Tuning an antibody against an IS110-like transposase domain

The target is the Transposase IS110-like N-terminal domain-containing protein from Bacteroidota; the sequence shown may be just one domain of it.

Target sequence: MRTVSGLDVHKDSIFMCILDEQGKKREEKFGVTTREIKRLSSVMHTHYVREVCMESTGIYWIPIWRLLENDFALLLVNPQFLKQLPGRKSDVS

Starting antibody Fv: VH: EVKLQESGPSLVKPSQTLSLTCSVTGDSITDKAWSWIRQFPGNRLEYMGFVNRFDYSYYNPSLKSRISITRDTSKNQYYLDLNSVTTEDTAVYYCANASFEYWGQGTTVTVSS VL: DIELTQSPATLSVTPGNSVSISCRASQSFSTEAQSKLLFWYQQKSHESPRLLIKYLSILESGIPSRFSGSGSGTDFTLSINSVETEDLAVYFCQQQVQPPRTFGGGTKLEIK

Modelled complex:
């Protein structure tokens, strides 16, 4: 069971993509409040995510990282890395 | 104010299991993650692992077959069990929150015959 | 595992002088964001470690501004401007770039 998640972190929003073993994906946009980040974590947990890759520039990722760092195996990645994941979108509606 | 306090035996014999408790006051452990860190003679620090709000535990690979970190939210405590100890497990054991902002006072455990 | 090598192991300083403590990583923190996952701790005699600097350069609440952190890639520095006698301690760096989290071996600051 290897379901992975990619997070694209912006100033006021987080774009999530979960990709399961069959290549099926789920996308969702979250806010950056503590309540919203805890909801993001719960959604990923419910979908059996254990590994999460996070992309961001600047410092916007730090509050999100602090809240998620012990819920998952969390890795801060180069933006190019997330573009290599099947079905990943950089512009999520 | 969040406070963490370690408790348990100060002397453990080789091959036995080291069992420690961290009691947390001033906050609930339920929605957060909690860690164990140890410090060997000579100051070297080693991160041991955590237990999180989903009851999922992460363990340092150096310890993975010997370590268990669990919690009891009804007592607001979390625990360290380290199996098959040797004299090389002699250390000061700390509990700490996930961000290492709050540390316990530490408890010295000696592994000796 | 990322090994963190601190230098010097021991440093003696007269109060009022400034010092720098080096932390070198065995693997490069290859992005600007990754370089922020470097932390510094102070441990005084008979005490537990105390968080000083988080995310490379952000002072923890209550930490004097004479402490600062900087660096990138493999090379990171804790600077103490105008050392005070209460700064007698062992200082540790710590990384969260790659699990498991690892600490440097420590630098003992002695006051002369």
């Amino acid at each position: 069971m290897r379901t992975v998640s990619g997070l694209d972190v912006h100033k006021d929003s987080i774009f999530m993509c979960i990709l399961d073993e069959q290549g099926k994906k789920r996308e969702e946009k979250f806010g950056v409040t503590t309540r919203e980040i805890k909801r993001l974590s719960s959604v990923m947990h419910t979908h059996y995510v254990r590994e999460v890759c996070m992309e961001s520039t600047g410092i916007y990722w730090i509050p999100i990282w602090r809240l998620l760092e012990n819920d998952f195996a969390l890795l801060l990645v180069n933006p190019q890395f997330l573009k290599q994941l099947p079905g990943r979108k950089s512009d999520v509606s | 104010e969040v406070k963490l306090q370690e408790s348990g035996p100060s002397l453990v014999k080789p091959s036995q299991t080291l069992s420690l408790t961290c009691s947390v006051t001033g906050d609930s452990i339920t929605d957060k993650a909690w860690s164990w860190i140890r410090q060997f003679p000579g100051n070297r620090l080693e991160y041991m692992g955590f237990v999180n709000r989903f009851d999922y535990s992460y363990y340092n690979p150096s310890l993975k077959s010997r370590i268990s970190i669990t919690r009891d939210t009804s007592k607001n405590q979390y625990y360290l069990d380290l199996n098959s100890v040797t004299t090389e497990d002699t250390a000061v054991y700390y509990c700490a929150n996930a961000s290492f902002e709050y540390w316990g006072q530490g408890t010295t455990v000696t592994v000796s015959s | 595992d990322i090994e963190l090598t601190q230098s010097p192991a021991t440093l003696s300083v007269t109060p009022g002088n400034s010092v720098s403590i080096s932390c070198r990583a065995s693997q490069s923190f290859s992005t600007e964001a990754q370089s922020k996952l470097l932390f510094w701790y102070q441990q005084k005699s008979h005490e537990s470690p105390r968080l000083l600097i988080k995310y490379l350069s952000i002072l923890e609440s209550g930490i004097p501004s004479r402490f600062s952190g900087s660096g990138s890639g493999t090379d990171f520095t804790l600077s103490i401007n105008s050392v005070e006698t209460e700064d007698l301690a062992v200082y540790f760096c710590q990384q969260q770039v790659q699990p498991p989290r690892t600490f440097g071996g420590g630098t003992k600051l002695e006051i002369k």

The site spans helical residues, including His45, Trp61, Trp65, Arg66 and Glu69 to Asp71, strand residues such as Leu76, and loop residues such as Arg50 and Phe72. Antibody residues carry the prefix VH or VL, and unprefixed residues belong to the target. Numbering runs sequentially along each chain. All structures and binding outcomes here come from computation, and none has been measured. Each round mutates the baseline, the best design so far.

Round 1. Q: What does VH S99T do in CDR-H3?
A: It is predicted to be tolerated, and the baseline stands. VH Ser99 only grazes Arg66 and Glu69, while threonine, with its extra methyl, rests against Glu69. VL gains contacts with Leu74 and Leu76, but VH Glu101 loses its salt bridge to Arg66, so gains and losses may cancel.

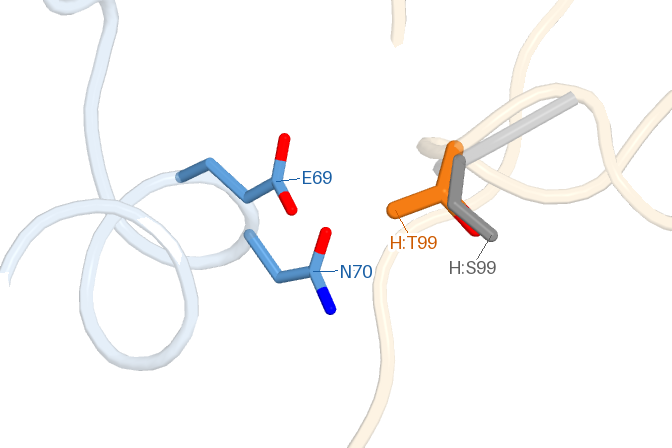
VH S99T near Glu69 and Asn70, with the old binder overlaid on the new pose, the old side chain gray, the new one orange and target residues blue. Here and below, any dashes link polar atoms that lie close in one sampled model; only those that persist from model to model count as bonds in the text.

Round 2. Q: How does VH F54L fare in CDR-H2?
A: Predicted binding hardly changes, so phenylalanine stays. Its ring lies against His45 and Asp71, whereas leucine keeps only His45. New contacts elsewhere, including VH Phe50 against Asp71, may compensate.

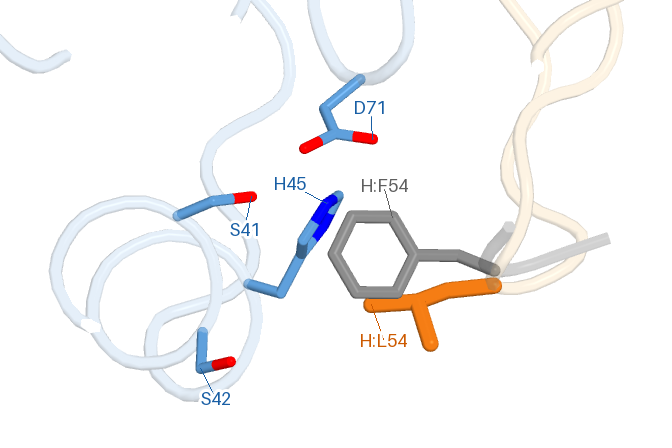
VH F54L with Ser41, Ser42, His45 and Asp71.

Round 3. Q: What follows from VL T31S in CDR-L1?
A: The mutation is expected neither to help nor to hurt, and is not kept. VL Thr31 just brushes Asn78, and serine makes no lasting contact. The missing methyl apparently contributes little.

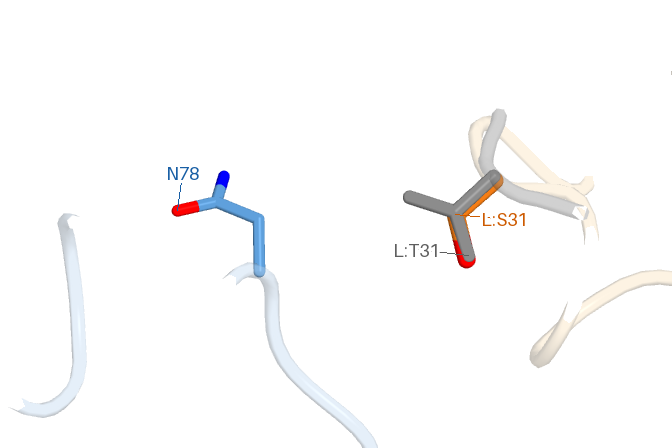
VL T31S beside Asn78.

Round 4. Q: What happens with VH Y56H in CDR-H2?
A: This variant is predicted to bind more tightly and becomes the baseline. VH Tyr56 leans on Arg50; histidine keeps that contact, adds a hydrogen bond to Arg50 and also meets His45. A neutral imidazole can accept a hydrogen bond, which plausibly suits an arginine neighbor. Elsewhere, backbone hydrogen bonds form from VH Ala33 to Asn70 and from VL Val97 to Leu76, and VL Pro99 reaches Ala73.

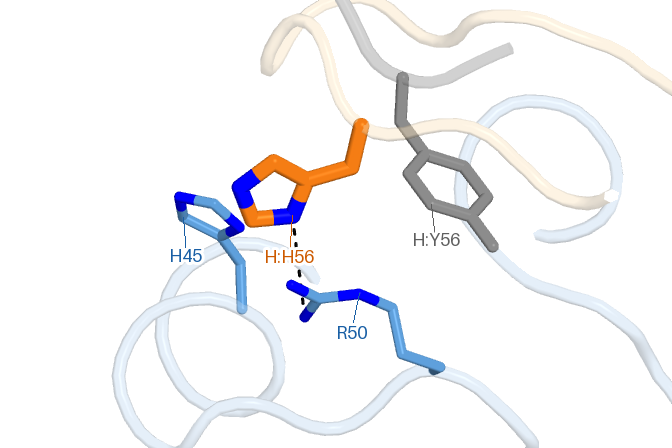
VH Y56H with His45 and Arg50.

Round 5. Q: What is the effect of VH A33R in CDR-H1?
A: It is predicted to weaken binding, so alanine remains. VH Ala33 sits against Asn70 and hydrogen-bonds to it through its own backbone. Arginine loses that bond, though it touches Glu69 and Asn70 and bonds to the backbones of Glu69 and Phe72. Its bulk may disturb a close fit by more than the new bonds repay.

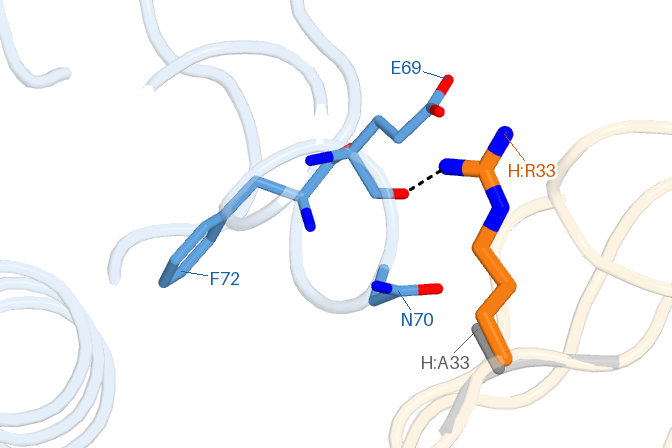
VH A33R with Glu69, Asn70 and Phe72.

Round 6. Q: How does the design respond to VH F54P?
A: The mutation is predicted to be severely damaging and is dropped. VH Phe54 covers His45 and Asp71, but the proline variant yields no reliable pose, so its contacts are unknown. Proline restricts the backbone and lacks an amide hydrogen, so it may distort CDR-H2 as well as removing the aromatic ring.

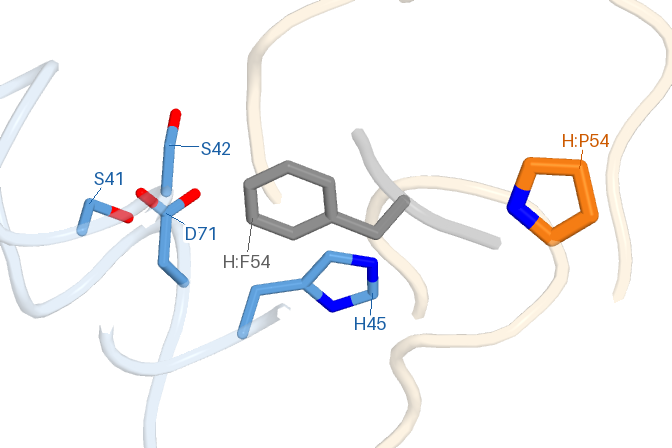
VH F54P overlaid on the earlier design's pose, with Ser41, Ser42, His45 and Asp71.

Round 7. Q: What does VH F54L do alongside VH His56?
A: This time the antibody is predicted to bind more weakly, and the baseline holds. Leucine again retains His45 and gives up Asp71, but the compensating contacts of round 2 do not appear as gains. Some are already in the baseline, which may leave the loss uncovered. The same mutation can fare differently in a new background.

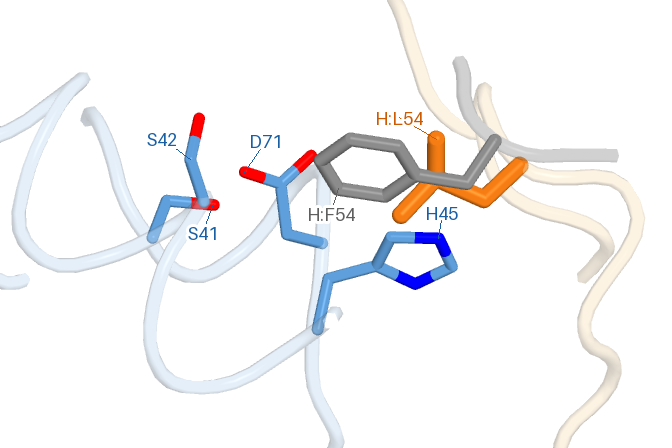
VH F54L in the VH His56 background, with Ser41, Ser42, His45 and Asp71.

Round 8. Q: Where does VH S57T in CDR-H2 lead?
A: Predicted binding is about the same, and serine stays. Neither side chain holds a steady contact with the target, so the added methyl probably has nothing to engage.

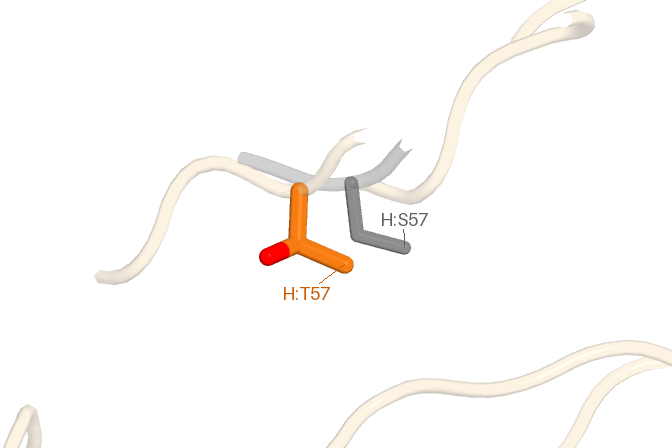
VH S57T, with no target residue near enough to draw.

Round 9. Q: What comes of VH N52H in CDR-H2?
A: It is predicted to be tolerated, without displacing the baseline. VH Asn52 touches Asp71 and hydrogen-bonds to its backbone; histidine does both and also reaches Phe72. Nearby, VH Lys32 and VH Arg53 engage Asn70, and VH Phe54 meets Phe72. However, VH Phe50 leaves Phe72 and VL loses contacts with Leu75 and Leu76, suggesting an even trade.

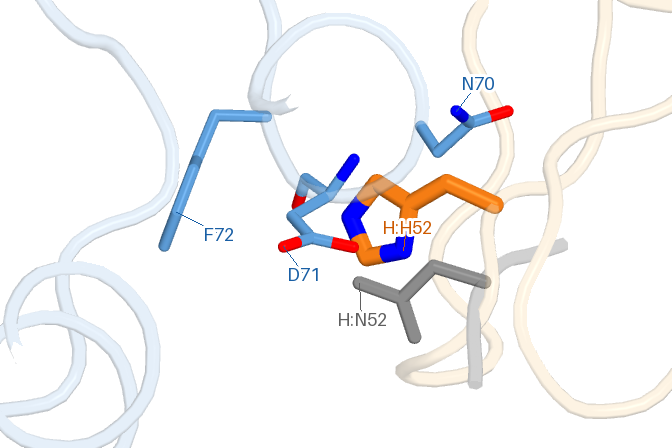
VH N52H with Asn70, Asp71 and Phe72.

Round 10. Q: What does VH A33L do?
A: It is expected to hurt, and is discarded. Leucine contacts Asn70 and Asp71 but lacks alanine's backbone hydrogen bond to Asn70, and VL Tyr55 comes away from Arg66. With both a charged and a hydrophobic replacement predicted to weaken binding, size is the likely problem.

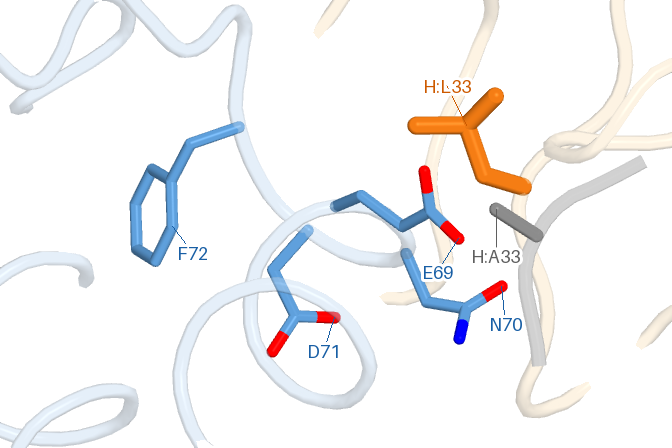
VH A33L with Glu69, Asn70, Asp71 and Phe72.

Round 11. Q: How does VL Y55L fare in CDR-L2?
A: The prediction is essentially unchanged, so tyrosine stays. VL Tyr55 lies against Ile62 and Arg66, while leucine only skims Trp61 and Ile62. The backbone bond from VH Ala33 to Asn70 also disappears. The contacts do not explain why these losses cost so little.

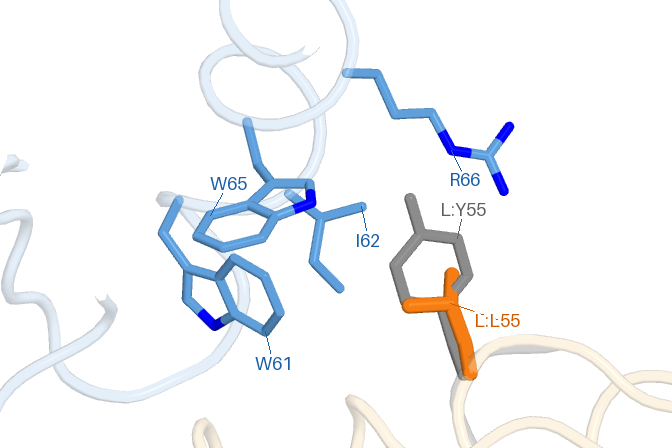
VL Y55L with Trp61, Ile62, Trp65 and Arg66.

Round 12. Q: What happens with VL Q34R in CDR-L1?
A: It is predicted to strengthen binding and joins the baseline. Glutamine and arginine both rest on Leu76 and hydrogen-bond to its backbone, a natural partner for arginine's donor groups. The differences lie elsewhere: VH Tyr58 now touches Arg50 and Phe72 and bonds to the Arg50 backbone. Meanwhile VH Phe50 leaves Phe72, VL Thr31 leaves Asn78, and VL Val97 loses its bond to Leu76. The longer side chain may let the antibody settle differently, though the local contacts alone do not explain the gain.

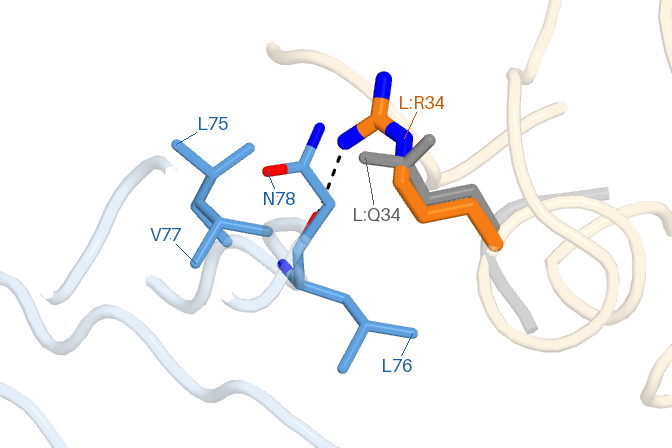
VL Q34R with Leu75, Leu76, Val77 and Asn78.

Round 13. Q: What is the effect of VH N52T?
A: The mutation is predicted to be advantageous and is carried forward. Threonine gives up asparagine's hydrogen bond to the Asp71 backbone and nestles against both Asn70 and Asp71. VH Lys32 gains Asn70, VH Arg53 forms a backbone-to-backbone bond with Asn70, and VH Phe54 gains Phe72. In exchange, VH Arg53 releases Ser41 and VH Tyr58 leaves Phe72. Histidine brought the same neighboring gains in round 9 without a predicted benefit, so threonine's compact shape, or the newer background, may make the difference.

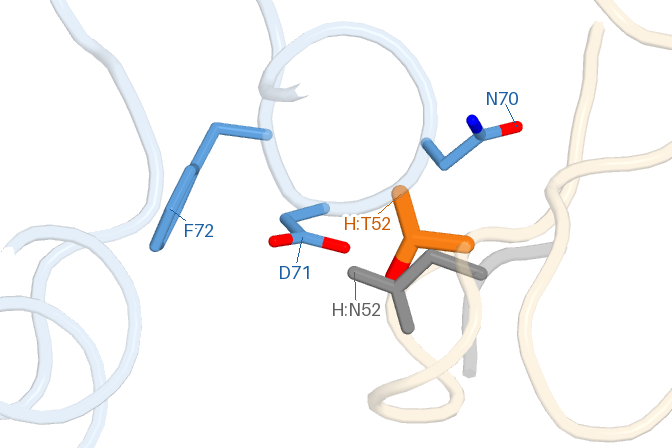
VH N52T with Asn70, Asp71 and Phe72.

Round 14. Q: What follows from VH E101D in CDR-H3?
A: It is predicted to be tolerated, and glutamate is retained. VH Glu101 forms a salt bridge with Arg66, while the shorter aspartate holds no stable contact. VH Thr52 picks up Phe72, which may offset the loss, or the bridge may simply be worth little.

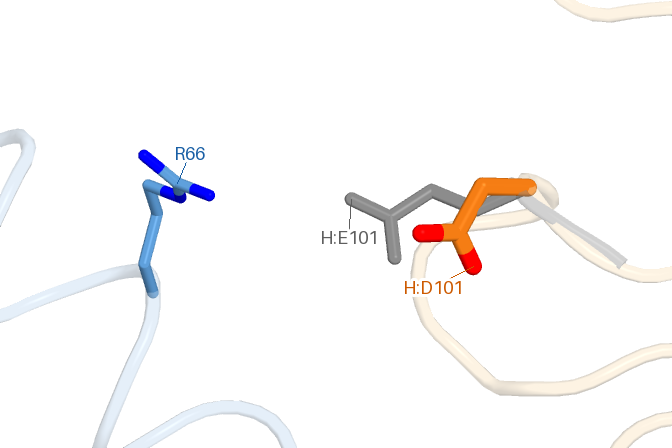
VH E101D with Arg66.

Round 15. Q: What does VL T31S do in the present baseline?
A: Predicted binding again stays level, and threonine remains. As in round 3, a faint touch on Asn78 vanishes with serine, suggesting that this position is peripheral.

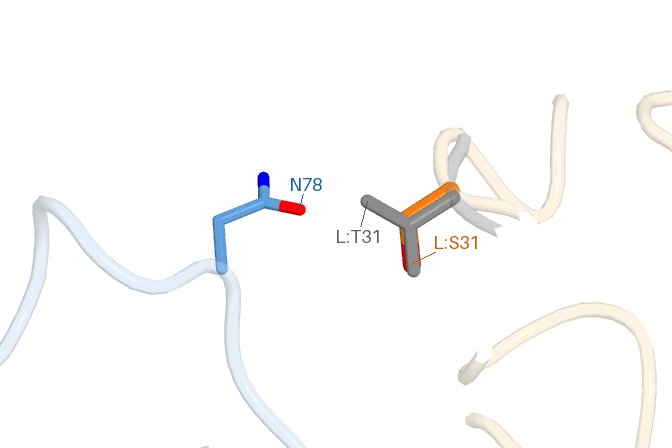
VL T31S in the later background, beside Asn78.

The best design is the baseline from round 13, carrying VH N52T + VH Y56H + VL Q34R. It is predicted to bind far more tightly than the starting antibody, with a confidently modelled interface.

Final sequence: VH: EVKLQESGPSLVKPSQTLSLTCSVTGDSITDKAWSWIRQFPGNRLEYMGFVTRFDHSYYNPSLKSRISITRDTSKNQYYLDLNSVTTEDTAVYYCANASFEYWGQGTTVTVSS VL: DIELTQSPATLSVTPGNSVSISCRASQSFSTEARSKLLFWYQQKSHESPRLLIKYLSILESGIPSRFSGSGSGTDFTLSINSVETEDLAVYFCQQQVQPPRTFGGGTKLEIK

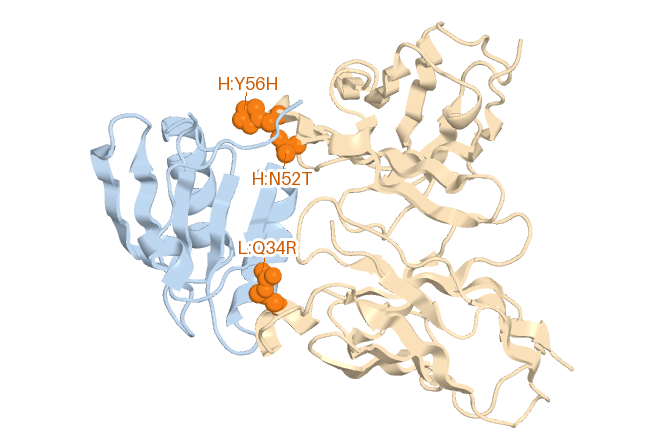
The whole final complex, with the target pale blue, the binder pale orange and side chains that differ from the start as orange spheres.

For this target, the predictions favor a close VH fit around Asn70, Asp71 and Phe72. That means a small VH Ala33, a compact VH Thr52, VH Arg53 in a salt bridge with Asp71, and an aromatic VH Phe54 reaching across to His45. At Arg50 they favor rings that can hydrogen-bond: VH His56, supported by VH Tyr58 at the backbone.

On the VL side, the predictions favor arginine at position 34, bonding to the Leu76 backbone. VL Ala33, VL Lys36, VL Leu37 and VL Tyr55 cover the hydrophobic patch around Trp61 and Trp65, although only the tyrosine is varied here, and it tolerates leucine. VL position 31 and VH positions 57, 99 and 101 accept the conservative swaps tried. The predictions argue against bulky residues at VH position 33, against leucine at VH position 54 once VH His56 is present, and most strongly against proline at that same position 54.